Researcher: The target is a DUF695 domain-containing protein from Bacteroidota.

Target sequence: MKYSFNIHKYLTPTGLKKERPIIDIDNSSQYGWYFYDEINNLSSDFDYVEEIVEKIEDVLSGKTDFYEGFGFELYMIECDREKAVVKNIFEDDKVEAIIPIQEVYELMRDWRDYLRDFYK

Starting binder: SLAEEVLNFSEELIKKYKNSRIRDFARRVIKLIEKGKANRKKLILYVKMFIRLIKKVREEMEDRGEEFQ

This is the structural model for those sequences.
Amino acid sequence: MKYSFNIHKYLTPTGLKKERPIIDIDNSSQYGWYFYDEINNLSSDFDYVEEIVEKIEDVLSGKTDFYEGFGFELYMIECDREKAVVKNIFEDDKVEAIIPIQEVYELMRDWRDYLRDFYK
Amino acid sequence: SLAEEVLNFSEELIKKYKNSRIRDFARRVIKLIEKGKANRKKLILYVKMFIRLIKKVREEMEDRGEEFQ
């Protein structure tokens, strides 16, 4: 999985300059049509992103066998030691993708680290 | 029951909020509960997702200078 981070700078209708952290994920639709939005929108809840990384680490270290998953609005990404399964919770848990757990861990760890620096 | 509580909560959100994204999410949750496709784990997750969605929508509307209802 290839991704990068950036700062989106914009002007509100009232003229206020604002900045927002964003993630760009190359060819993100291979992981499900909404995968990009589901990951990008997590930036609004840093504590949740920290929890997600912590739960994945618990699975990887063997403290737990399974993480029931994370998502923002349309997906639930369920994790075990081998894989992350991207499910569409409103389409009968349709499997959109299966991603090696290490790739999702690195994505979420790096996103957490970027967000931590932004909200410092 | 938890299913009844989450269903009532979802219906109250539809009455309380004008934002279409919040209302659509609540309608989808109601539909899943009515079909019997929401276990306890999922019901708890839906409530947490509601909270995050409302927070995100409020942030986006405030960024646009709009009043969050």

Modeller: All structures and binding outcomes here are computed predictions, not laboratory measurements.

Researcher: Is changing the binder's arginine 21 to leucine and phenylalanine 25 to tyrosine expected to enhance or reduce affinity?

Modeller: It is expected to reduce it. In the binder's second helix, Arg21 forms a salt bridge with target Glu73, and Phe25 lies against target Glu73 and Phe90. The variant has no reliable placement. Losing the charge pair may matter, but either mutation could be responsible.

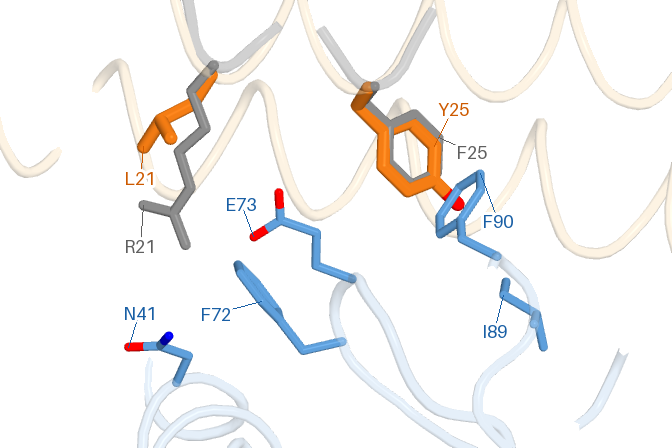
Arginine 21 to leucine and phenylalanine 25 to tyrosine, old side chains gray and new orange, with target residues including Glu73 and Phe90 in blue. Only one of the repeated predictions is pictured each time, with dashes for its possible hydrogen bonds; some don't hold up in repeat predictions, and the text doesn't count them.

Researcher: Would lysine 41 to arginine with aspartate 63 to glutamate give me a better binder?

Modeller: No, a predicted equivalent, so the parent stays. In the binder's third helix, position 41 still touches target Glu68. Glu63 loses the hydrogen bond to target Tyr10 but rests against it and His8, and its salt bridge moves from target Lys18 to Arg20.

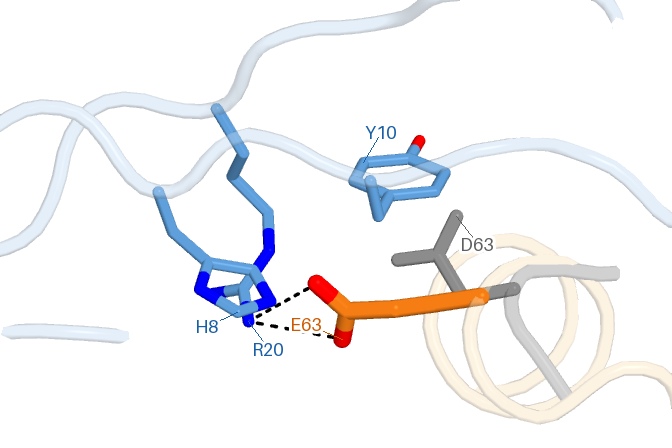
Aspartate 63 to glutamate near target His8, Tyr10 and Arg20, with the old binder overlaid on the new pose.

Researcher: Does lysine 41 to asparagine with lysine 56 to leucine make a weaker or stronger partner?

Modeller: Neither, as modelled. Asn41 adds a hydrogen bond to target Glu68. Leu56 keeps contact with target Phe72 and removes a positive charge near target Arg20. Both look helpful, yet bring no net gain and are not kept.

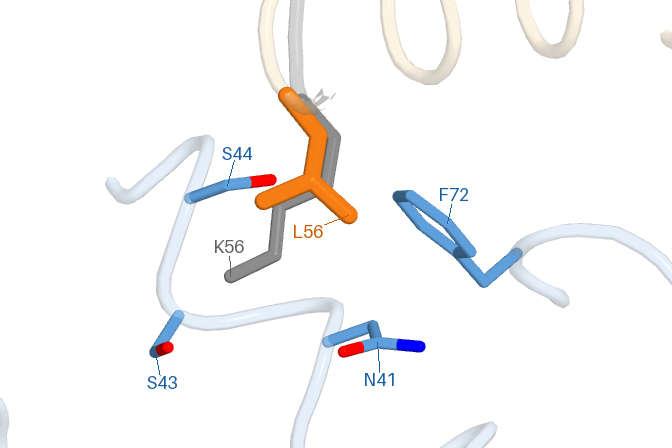
Lysine 56 to leucine near target Asn41 and Phe72.

Researcher: Does aspartate 63 to asparagine reduce binding?

Modeller: Yes, predicted binding falls, and no dependable pose emerges. Asp63 hydrogen-bonds to target Tyr10 and pairs with target Lys18. Asparagine is similar in size but neutral, which suggests the charge matters.

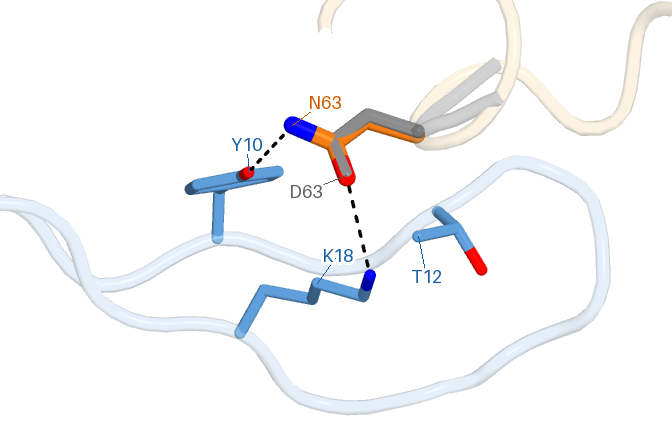
Aspartate 63 to asparagine near target Tyr10, Thr12 and Lys18.

Researcher: Should arginine 28 to tyrosine with glutamate 34 to lysine raise or lower affinity?

Modeller: It is expected to do neither, so the parent stays. Tyr28 trades a salt bridge with target Glu73 for hydrogen bonds to target Asp93 and the Ile89 backbone. Binder Val29 and Leu32 lose target Phe90, perhaps offsetting those gains. Position 34 makes no lasting contact either way.

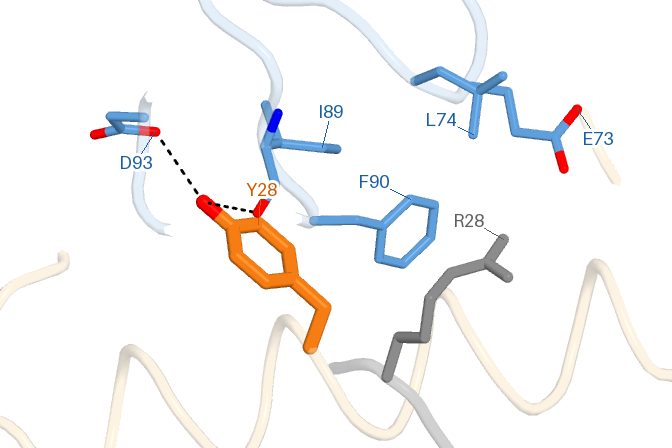
Arginine 28 to tyrosine near target Glu73, Ile89, Phe90 and Asp93.

Researcher: Would ordering arginine 21 to lysine with aspartate 63 to asparagine get me a better binder?

Modeller: No, a worse one is predicted, with its placement uncertain. Lys21 keeps the charge that pairs with target Glu73, but Asn63 cannot form the salt bridge to target Lys18 and is already unfavorable alone.

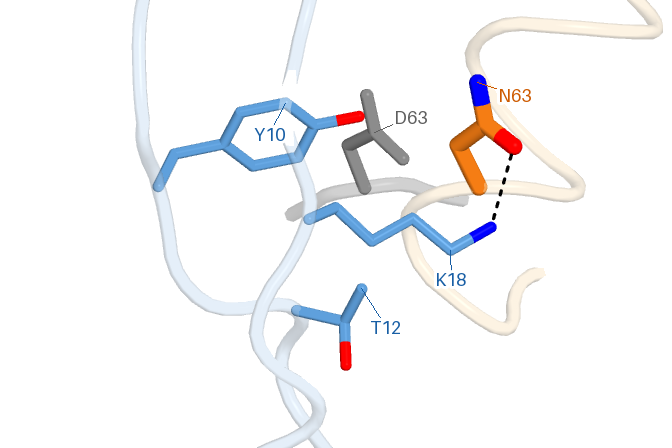
Aspartate 63 to asparagine beside target Tyr10 and Lys18.

Researcher: Is the variant with leucine 45 to tryptophan and methionine 49 to glutamine a weaker or stronger partner?

Modeller: Stronger, the prediction suggests, and it becomes the parent. Leu45 touches only target Met76, while Trp45 also reaches Gly71, Tyr75 and Ile89. Gln49 gives up methionine's packing against target Glu73, Met76 and Ile89, but hydrogen-bonds to the backbone of Gly71 and Phe72. A broad ring and an amide plausibly suit this mix of greasy surface and available backbone, though their contributions cannot be separated.

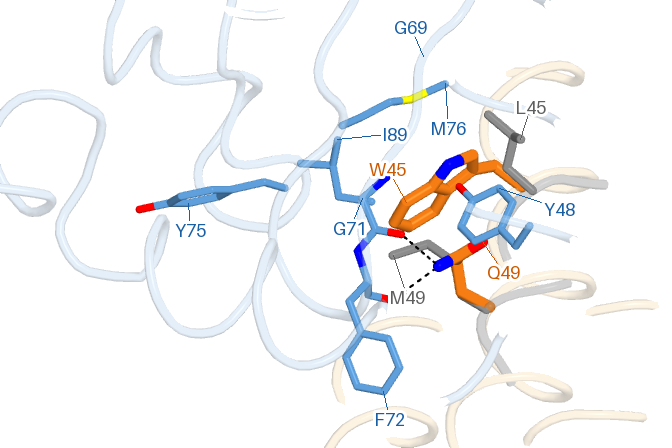
Leucine 45 to tryptophan and methionine 49 to glutamine near target Gly71, Phe72, Met76 and Ile89.

Researcher: Does lysine 42 to glutamate with arginine 64 to valine reduce binding?

Modeller: Yes, computed binding drops, without a trustworthy pose. Lys42 pairs with target Asp93, which glutamate would probably repel. Arg64 only grazes target Pro13, making it the less likely cause.

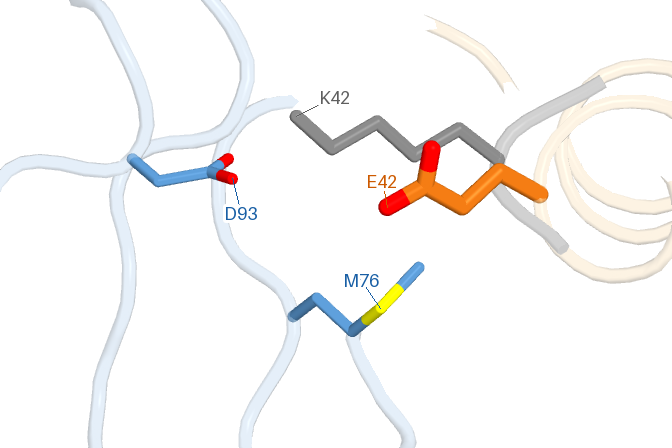
Lysine 42 to glutamate near target Met76 and Asp93.

Researcher: Is lysine 55 to arginine expected to enhance or reduce affinity?

Modeller: Neither is expected, so Lys55 stays. A hydrogen bond to the target's Ser44 backbone gives way to a salt bridge with its Asp45, apparently an even exchange.

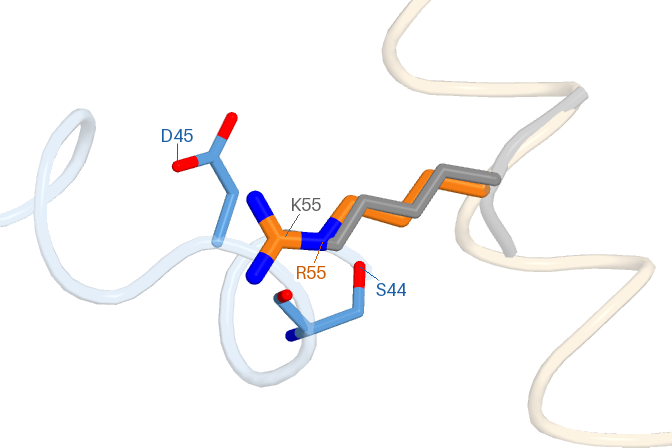
Lysine 55 to arginine near target Ser44 and Asp45.

Researcher: Would lysine 42 to phenylalanine with aspartate 63 to asparagine improve on the parent?

Modeller: No, it is predicted to bind far worse, with no convincing placement. The mutations remove the charges pairing binder Lys42 with target Asp93, and binder Asp63 with target Lys18 and Arg20. Those losses may compound.

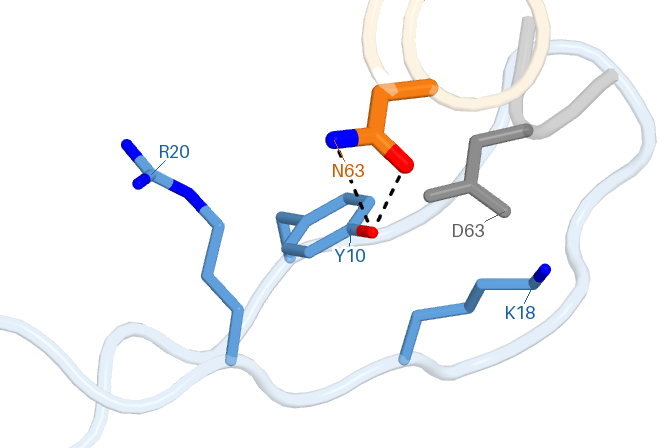
Aspartate 63 to asparagine near target Tyr10, Lys18 and Arg20.

Researcher: Does phenylalanine 25 to tryptophan with tryptophan 45 to phenylalanine make a weaker or stronger partner?

Modeller: Apparently neither, in the prediction, so the parent stands. Trp25 keeps target Glu73 and Phe90, while Phe45 exchanges target Tyr75 for Phe70. Both sites seem to tolerate another aromatic, although binder Arg28 loses its salt bridge to target Glu73.

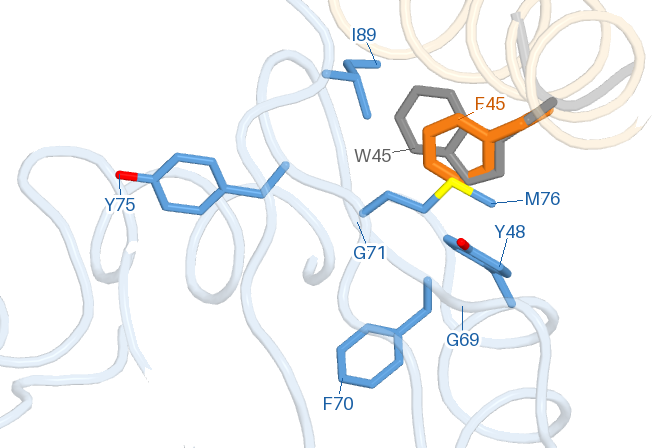
Tryptophan 45 to phenylalanine near target Phe70, Tyr75 and Met76.

Researcher: Does glutamine 49 to leucine with aspartate 63 to proline weaken binding?

Modeller: Yes, modelled binding weakens, and the pose is unresolved. Leucine's side chain cannot hydrogen-bond to the target's Gly71 and Phe72 backbone. Proline removes the acid at 63 and may distort the helix. Either could contribute.

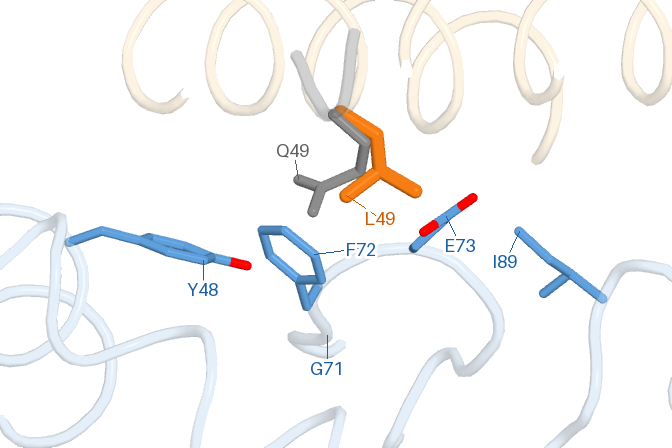
Glutamine 49 to leucine near target Gly71 and Phe72.

Researcher: Should lysine 56 to leucine with aspartate 63 to tyrosine enhance or reduce affinity?

Modeller: A reduction is expected. Tyr63 leans on target Tyr10 but loses the hydrogen bond to it and the salt bridges to target Lys18 and Arg20. Leu56, tolerated earlier, keeps its packing and adds target Ser44, so position 63 is the likelier cause.

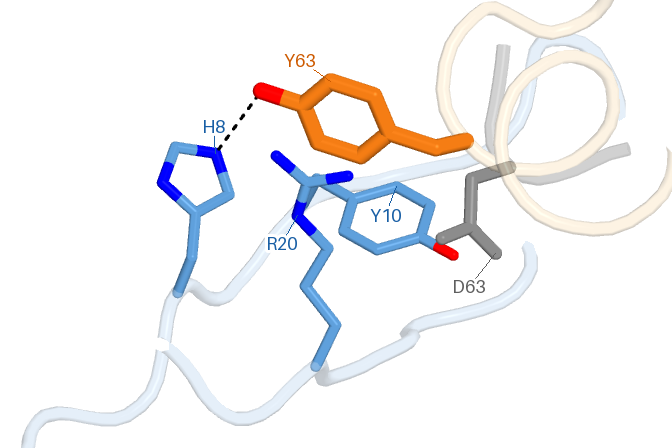
Aspartate 63 to tyrosine near target Tyr10 and Arg20, with the old binder overlaid on the new pose.

Researcher: Would arginine 28 to tyrosine alone give me a better binder?

Modeller: No, a worse one, by prediction. Tyr28 keeps target Phe90 but loses the Glu73 salt bridge without gaining the hydrogen bonds seen earlier. Binder Lys41 also leaves target Met76. Another variant loses that bridge harmlessly, so the explanation is incomplete.

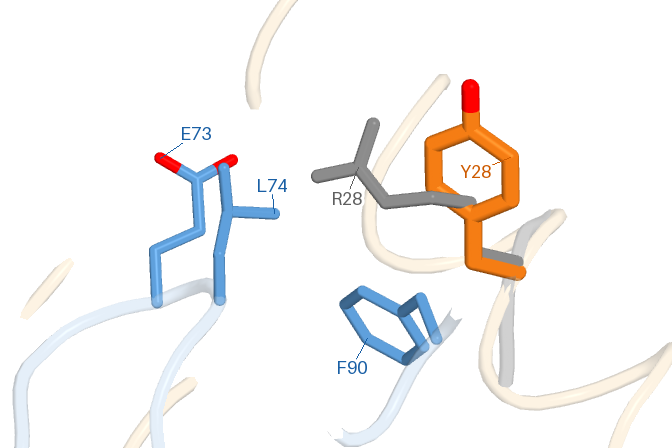
Arginine 28 to tyrosine near target Glu73, Leu74 and Phe90.

Researcher: Is the tyrosine 46 to phenylalanine variant a weaker or stronger partner?

Modeller: Stronger, as computed, and it becomes the parent. Both rings sit against target Ile89 and Phe90, so the contacts do not explain the gain. That nonpolar patch may prefer a ring without a hydroxyl.

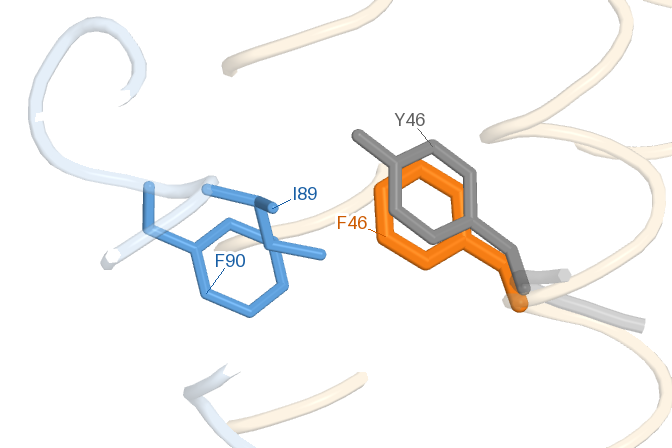
Tyrosine 46 to phenylalanine near target Ile89 and Phe90.

Researcher: Does tryptophan 45 to asparagine with arginine 52 to tyrosine reduce binding?

Modeller: Yes, predicted binding falls sharply, leaving no credible pose. Small, polar asparagine probably cannot cover the surface around target Met76 and Ile89 as tryptophan does, and tyrosine cannot replace Arg52's salt bridge to target Asp45. Their shares of the loss are unknown.

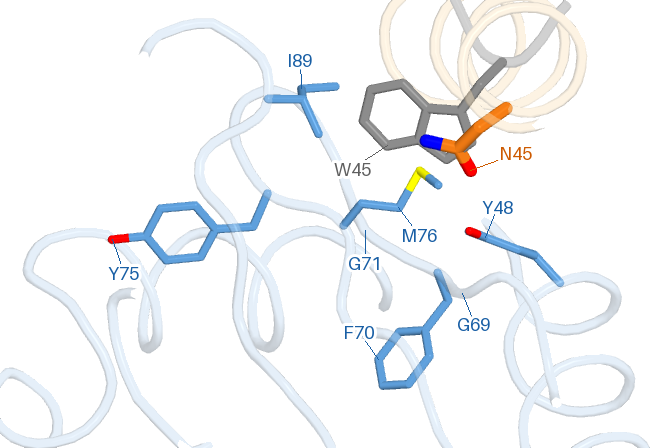
Tryptophan 45 to asparagine near target Gly71, Met76 and Ile89.

Researcher: Is tryptophan 45 to tyrosine with leucine 53 to isoleucine expected to enhance or reduce affinity?

Modeller: It is expected to enhance it, and both mutations are kept. Tyr45 still packs against target Met76 and Ile89 and adds hydrogen bonds to the backbone of Gly71 and Tyr75. Ile53 retains target Phe72 and gains Glu73. The hydroxyl may help by satisfying backbone groups, but neither mutation is tested alone.

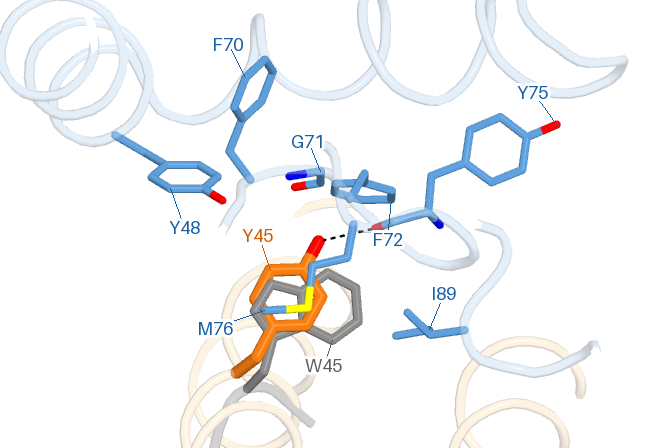
Tryptophan 45 to tyrosine near target Gly71, Tyr75 and Met76.

Researcher: Which design is best overall?

Modeller: The one carrying Tyr45, Phe46, Gln49 and Ile53. It is predicted to bind far better than the start, with a confidently modelled interface.

Its sequence: SLAEEVLNFSEELIKKYKNSRIRDFARRVIKLIEKGKANRKKLIYFVKQFIRIIKKVREEMEDRGEEFQ

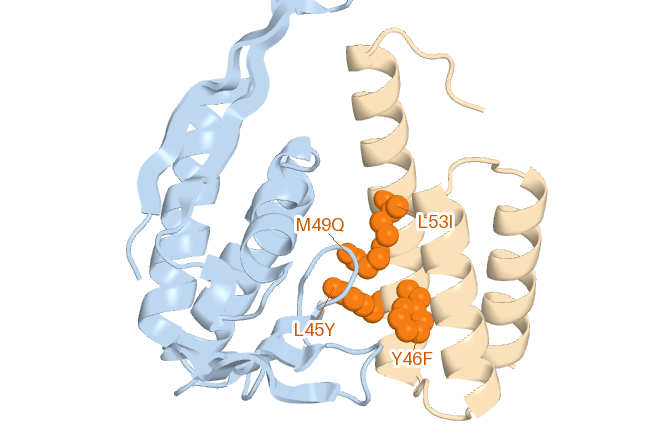
The whole final complex, target pale blue and binder pale orange, with side chains that differ from the start as orange spheres.

Researcher: What does this target want from a binder?

Modeller: The predictions favor packing combined with backbone hydrogen bonds along the target's Phe70 to Met76 stretch. On the binder, that means an aromatic at 45, with tyrosine in the best design, alongside glutamine at 49 and a branched hydrophobic residue at 53. The target's Ile89 and Phe90 patch suits phenylalanine at binder position 46, supported by an aromatic at 25.

Around that core, they favor complementary charges: binder Arg21, Lys42 and Arg52 facing target Glu73, Asp93 and Asp45 respectively, and an acid at binder position 63 facing target Lys18 and Arg20. They argue against neutralizing 63 or placing tyrosine alone at 28. On the weaker evidence of paired mutations, they also disfavor removing those positive charges or putting a small polar residue at 45.